# Editing a minibinder against an archaeal DUF59 protein

The starting design was a 91-residue helical minibinder that rested its fourth and fifth helices against the target, an archaeal DUF59 domain-containing protein.

Target sequence: MSTRSYAKLQRQVAEVFANWQDPHGRGSLNENGDLKGIEISESGQIRMAINPAHPHCPCCLIDFRDLRTTLLKNKRINSVEINIIGIPANNRWANAINE

Starting binder: GNFKNGEFESEEEIEELIKILKEIFREFRKAKSKEEKREILKEKRKKHPLLLSSKLLMVALEIFIDYGEPSWGEEDIENFRKFLYKRYRQQ

Computed backbone of the complex, before any changes:
């Protein structure tokens, strides 16, 4: 995509994260420390690394899937991959979220 | 792609799910092994089609059997109920 479109996409993604409140009241994704890394490509691919604070709570699983679904509503976003780190069964979490 | 977040789309479905979860964790507390918990979950899956409507919940329960500490008590189930109602009302 163009440089202007890419900058707009980056701002739109940042806006989502600033307003995405934690189910356990720990603030937004910008504040709570769960988001450990993000890569946004110029082709509209997003890859994220998340360390969930509550590794055995279905709330968090459902919330991260909702986040992924919300990001995919943006026409400039072609794919979203959420990698789960720092907890047991992290790959089973990620597979369920990214499906 | 378009993904549907069609899980638990009514207050009636939320309340039925919470009842089912209370049954599951009550029986899990009586179970003496992970294998017994797996059998409980298997039978609940057959009895309650609502469990099949949420792949994420089934993954969470399977993870809970394999790795779960601490066990879900009444407070955890009530917190999950509140989460589902908040999510439903935001739709």
């Amino acid at each position: 995509m163009s440089t202007r479109s890419y900058a707009k996409l980056q701002r739109q993604v940042a806006e989502v994260f600033a307003n995405w409140q934690d189910p356990h009241g720990r603030g937004s994704l910008n504040e709570n420390g769960d988001l450990k890394g993000i890569e946004i490509s110029e082709s509209g691919q997003i890859r994220m690394a998340i360390n969930p604070a509550h590794p055995h709570c279905p709330c968090c699983l459902i919330d991260f899937r909702d986040l992924r679904t919300t990001l995919l509503k943006n026409k400039r976003i072609n794919s979203v991959e959420i990698n789960i780190i720092g907890i047991p069964a992290n790959n089973r979490w990620a597979n369920a979220i990214n499906e | 792609g378009n993904f549907k977040n069609g899980e638990f789309e009514s207050e009636e479905e939320i309340e039925e799910l919470i009842k089912i979860l209370k049954e599951i964790f009550r029986e899990f507390r009586k179970a003496k092994s992970k294998e017994e918990k797996r059998e409980i979950l298997k039978e609940k899956r057959k009895k309650h089609p609502l469990l099949l409507s949420s792949k994420l919940l089934m993954v969470a329960l399977e993870i809970f059997i394999d790795y779960g500490e601490p066990s879900w008590g009444e407070e955890d189930i009530e917190n999950f109920r509140k989460f589902l109602y908040k999510r439903y009302r935001q739709q």

The binder's Leu56, Phe80 and Phe83 gathered around a largely nonpolar patch formed by the target's Pro58, Cys59, Leu61 and Ile62, while its Ile63 and Tyr67 lay against the target's Ala89. Salt bridges at the edges reached the target's Arg65, Asp66, Arg92 and Glu99.

Every structure and effect described here came from computational prediction, with nothing measured. Each variant was a set of binder edits compared with the reference, the best design up to that point.

## Lys55 to Gln, Leu57 to Glu

Glutamine in place of Lys55 and glutamate in place of Leu57 left predicted affinity about level. Position 55 gave up its salt bridge to the target's Glu99, and Glu57 only grazed the target's Pro58, where leucine had packed. Neither contact seemed essential, but the edits were not kept.

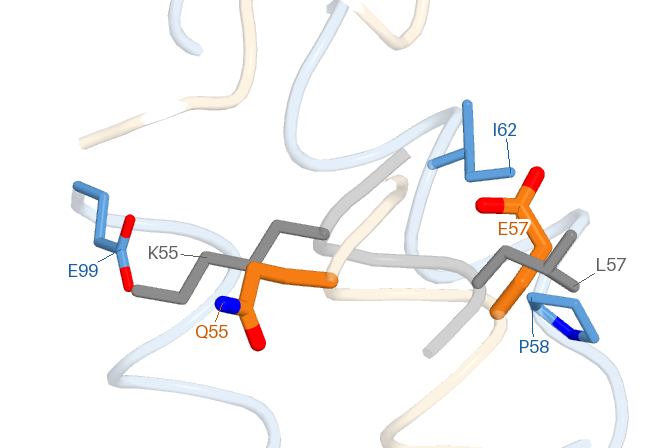
The Gln55 and Glu57 edits with target Pro58, Ile62 and Glu99; old side chains are gray, new ones orange and target residues blue. Dashes in these pictures mark polar contacts in a single prediction; the text goes by what most predictions agree on, which may be fewer bonds.

## Asn5 to Tyr, Lys55 to Gly

Tyrosine in place of Asn5, with glycine in place of Lys55, was predicted to destabilize the complex. Loop position 5 lost its packing against the target's Thr69, and the bridge to Glu99 vanished again. That loss had been tolerated before, so the tyrosine or glycine's tendency to loosen helices may have been responsible.

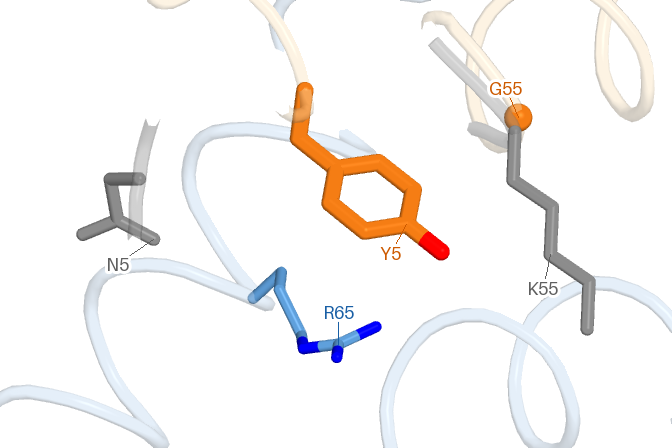
The Tyr5 and Gly55 edits with target Arg65, the old binder overlaid on the new pose.

## Phe3 to Trp

Tryptophan in place of Phe3 made no real difference to predicted binding. The old ring had merely brushed the target's Glu99, and the larger one found no lasting partner.

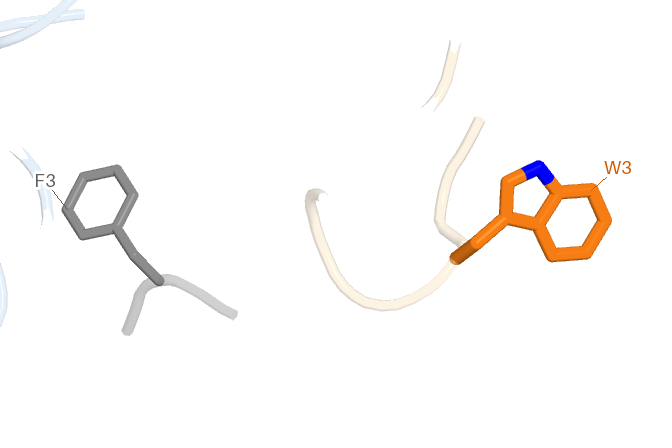
The Trp3 edit, with the old binder overlaid on the new pose and no target residue near enough to draw.

## Phe80 to Trp, Leu84 to Tyr

Predicted affinity fell with tryptophan in place of Phe80 and tyrosine in place of Leu84. Trp80 still met the target's Cys59 and Ile62 but lost Pro58, while neither residue at 84 engaged the target. New polar contacts from the binder's Arg87 evidently did not compensate.

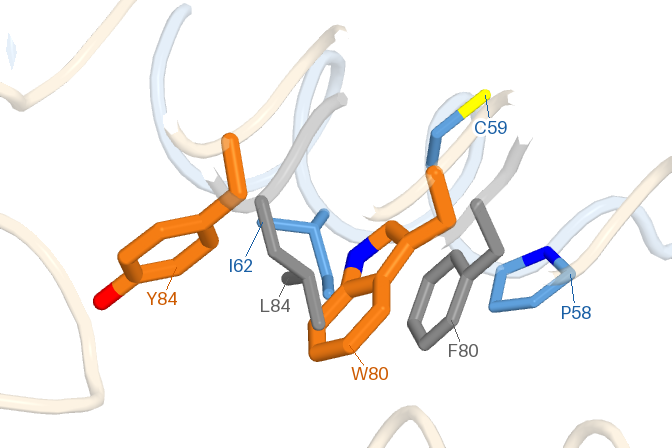
The Trp80 and Tyr84 edits with target Pro58, Cys59 and Ile62.

## Phe80 to Trp, Arg87 to Lys

Pairing tryptophan in place of Phe80 with lysine in place of Arg87 was predicted to diminish binding. This time Trp80 retained all of phenylalanine's partners. Lys87 preserved the salt bridge to the target's Asp66 but no longer packed against its Ile62. Tryptophan may be too bulky here, though it was never tried alone.

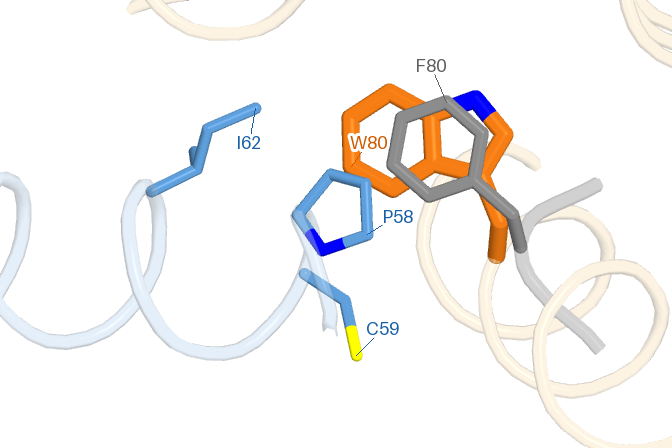
The Trp80 edit with target Pro58, Cys59 and Ile62.

## Asp76 to Trp

Tryptophan in place of Asp76 was predicted to stabilize the complex. The aspartate, on the fifth helix, had made no steady contact. Trp76 lay against the target's His56 and Pro58 and hydrogen-bonded to the His56 backbone, a natural role for a broad ring carrying an NH donor. The binder's Leu57 and Trp72 let go of Pro58, with Trp72 moving to His56. This variant became the reference.

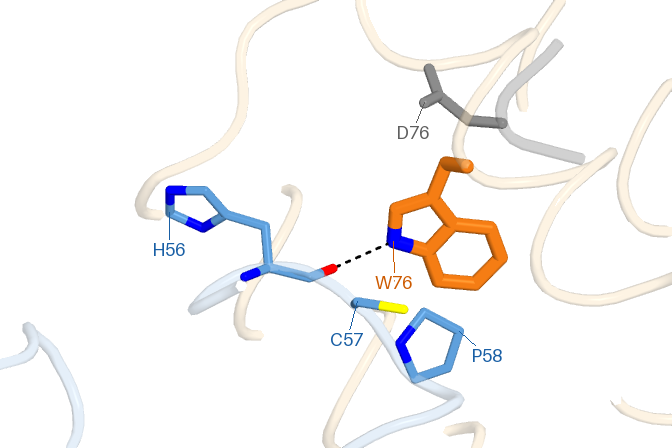
The Trp76 edit with target His56, Cys57 and Pro58.

## Asn5 to Arg, Tyr67 to Ser

With arginine in place of Asn5 and serine in place of Tyr67, predicted affinity dropped. Position 5 had no stable target contact before or after. Serine was too small to cover the target's Pro88 and Ala89 as tyrosine had, making it the likelier cause.

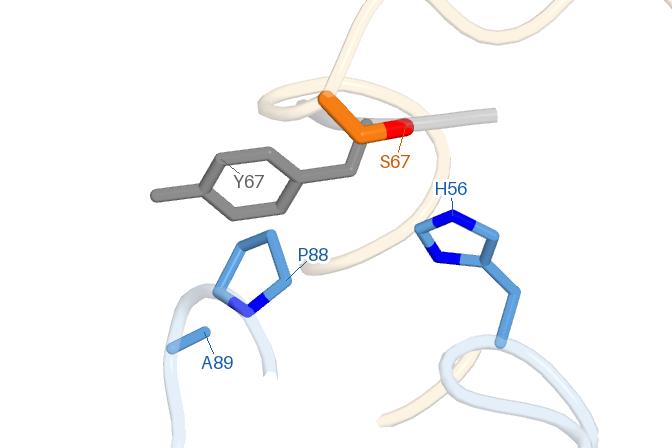
The Ser67 edit with target His56, Pro88 and Ala89.

## Leu56 to Ser

Serine in place of Leu56 was predicted to weaken the complex. From the fourth helix, leucine had spanned the target's Leu61, Ile62, Arg65 and Ala96, whereas serine reached only Leu61. A short polar side chain probably left this greasy hollow underfilled.

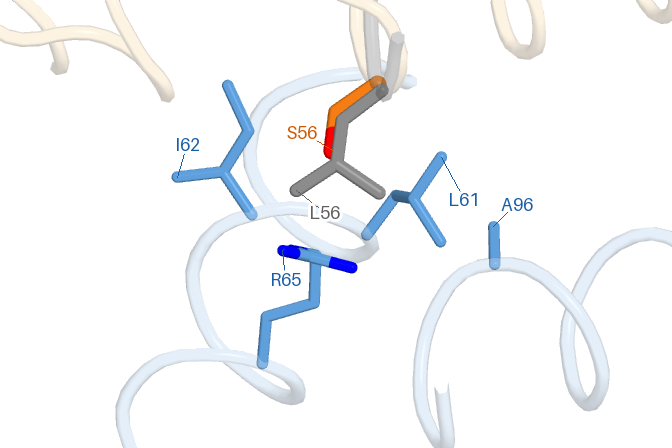
The Ser56 edit with target Leu61, Ile62, Arg65 and Ala96.

## Trp72 to Glu

Glutamate in place of Trp72 was predicted to boost binding. It replaced ring packing against the target's His56 with a hydrogen bond, and the binder's Ile63 and Phe64 also settled against that histidine. With Trp76 already covering Pro58, an acceptor for the histidine may have been more useful than another bulky ring. Glu72 joined Trp76 in the reference.

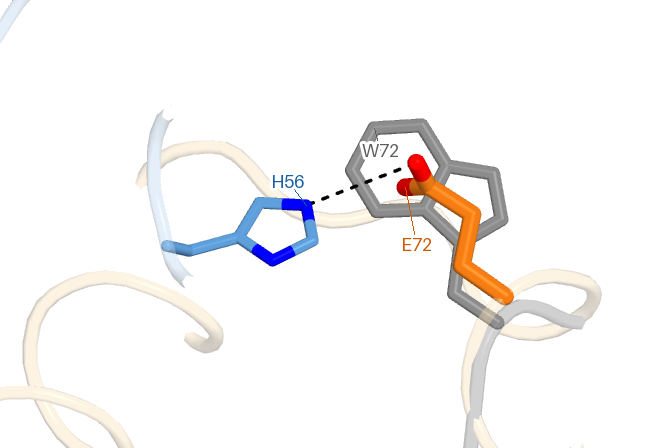
The Glu72 edit with target His56.

## His48 to Asn

Predicted affinity hardly moved with asparagine in place of His48. Neither side chain at this loop position held on to the target.

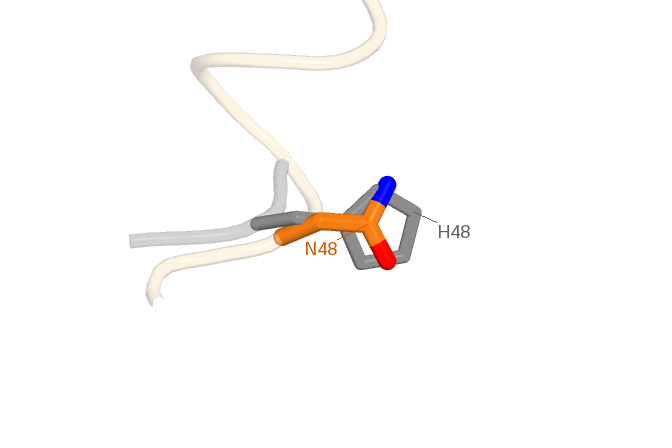
The Asn48 edit, with no target residue close enough to show.

## Val59 to Gln, Asp66 to Tyr

Glutamine in place of Val59 and tyrosine in place of Asp66 were predicted to destabilize the complex severely. Gln59 kept the target's Ala96 but lost Leu61. Tyr66 could not sustain the salt bridge to the target's Arg92, which now sat near a like charge, the binder's Arg38. The binder's Phe80 also slipped off the target's Cys59. Poorer packing and repulsion may both have contributed.

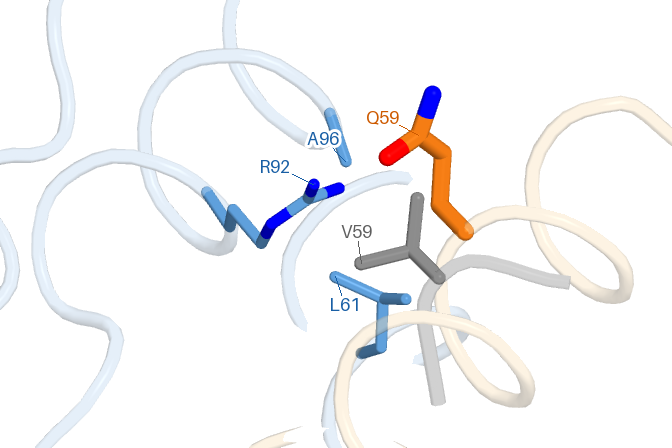
The Gln59 edit with target Leu61, Arg92 and Ala96.

## Ile63 to Thr, Tyr67 to Trp

Predicted affinity rose with threonine in place of Ile63 and tryptophan in place of Tyr67. Thr63 stayed against the target's His56 and Ala89, left Arg92, and gained a hydrogen bond to Trp93, which isoleucine's side chain cannot make. Trp67 covered the target's Pro88 but no longer Ala89.

The binder's Val59 and Glu62 now packed against Arg92, while the bridge from its Asp66 disappeared, suggesting that this bridge was dispensable. Neither edit could be credited separately, and both entered the reference.

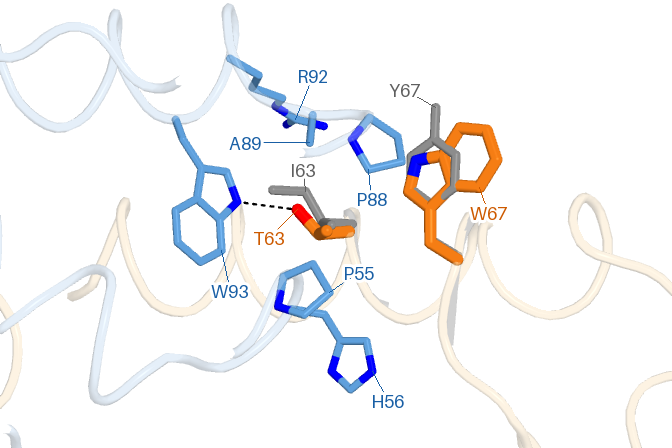
The Thr63 and Trp67 edits with target His56, Pro88, Ala89, Arg92 and Trp93.

## Asn79 to Asp

Aspartate in place of Asn79 left the complex about as stable in the prediction. It kept the packing against the target's His24 and added a hydrogen bond, so the contacts did not explain the flat result. The reference kept asparagine.

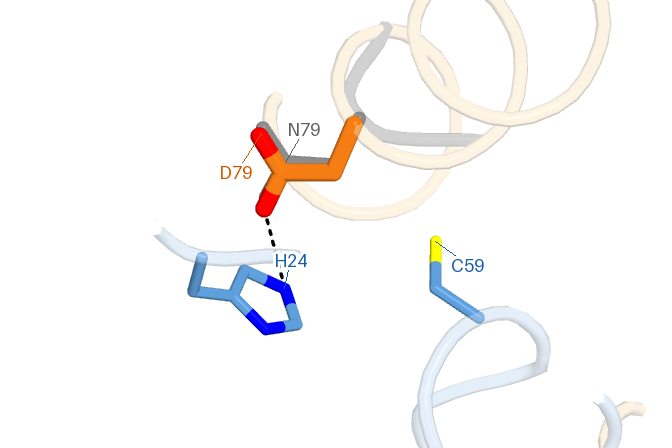
The Asp79 edit with target His24 and Cys59.

## Gly6 to Leu

Leucine in place of Gly6 had little effect on predicted binding and was set aside. It gave this loop position a new contact with the target's Ile62, perhaps redundant because other binder residues already covered that side chain.

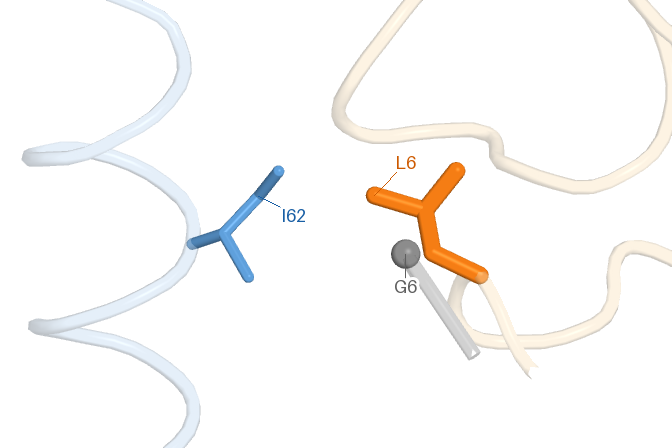
The Leu6 edit with target Ile62.

## Lys22 to Glu

With glutamate in place of Lys22, predicted affinity held steady. The charge reversal was on the first helix, at a position without lasting target contacts.

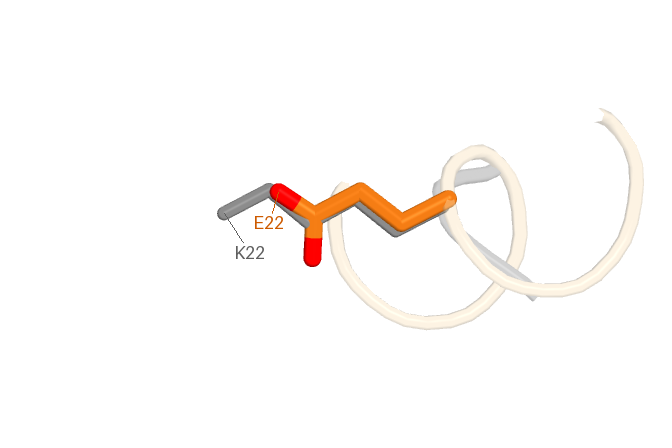
The Glu22 edit, with no target residue within drawing range.

## Arg87 to Ile

Isoleucine in place of Arg87 was predicted to diminish binding. The salt bridge to the target's Asp66 was lost and nothing replaced it, suggesting that a long, positive side chain suited this spot.

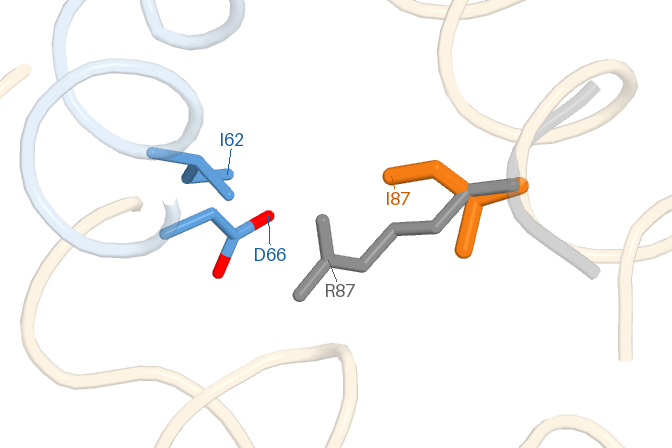
The Ile87 edit with target Ile62 and Asp66.

## Leu56 to Glu, Phe80 to Val

Predicted affinity fell steeply with glutamate in place of Leu56 and valine in place of Phe80. Glu56 gained a salt bridge to the target's Arg65, but lost Ala96 and brought a charge up against Leu61 and Ile62. Val80 reached only the target's Pro58, abandoning Cys59 and Ile62, and the binder's Thr63 lost its hydrogen bond. The new bridge apparently could not repay the disruption of the nonpolar center.

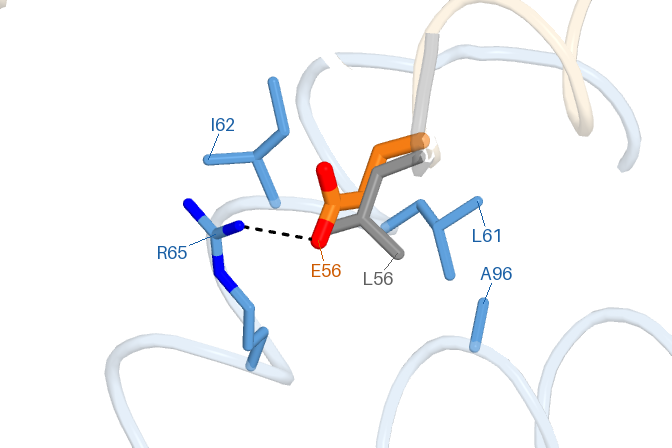
The Glu56 edit with target Leu61, Ile62, Arg65 and Ala96.

## The resulting design

The best design carried Thr63, Trp67, Glu72 and Trp76. It was predicted to bind far better than the start, with a confidently modelled interface.

Final binder: GNFKNGEFESEEEIEELIKILKEIFREFRKAKSKEEKREILKEKRKKHPLLLSSKLLMVALETFIDWGEPSEGEEWIENFRKFLYKRYRQQ

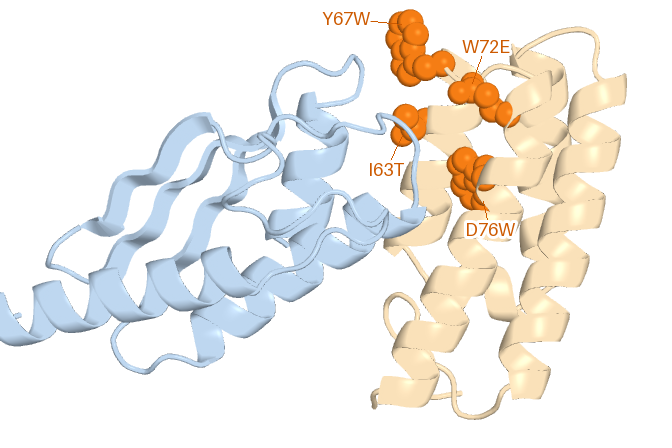
The final complex, with the target pale blue, the binder pale orange and the changed side chains as orange spheres.

## What this target wants

The predictions favor a nonpolar center, with the binder's Leu56, Val59, Phe80 and Phe83 covering the target's surface from Pro58 to Ile62. They also reward engaging the target's His56, through tryptophan at binder position 76 and then glutamate at 72. Nearby, they favor threonine at 63 bonding to the target's Trp93 together with a large aromatic at 67 over its Pro88. At the rim, the preferred design paired its Arg87 with the target's Asp66 and its Glu62 with the target's Arg92.

The predictions argue against small or charged residues at binder position 56 and against removing the positive charge at 87. More tentatively, since these edits came in pairs, they discourage resizing Phe80, shrinking the ring at 67, or combining a polar residue at 59 with tyrosine at 66. Single edits at the periphery offered little, even when they added a contact.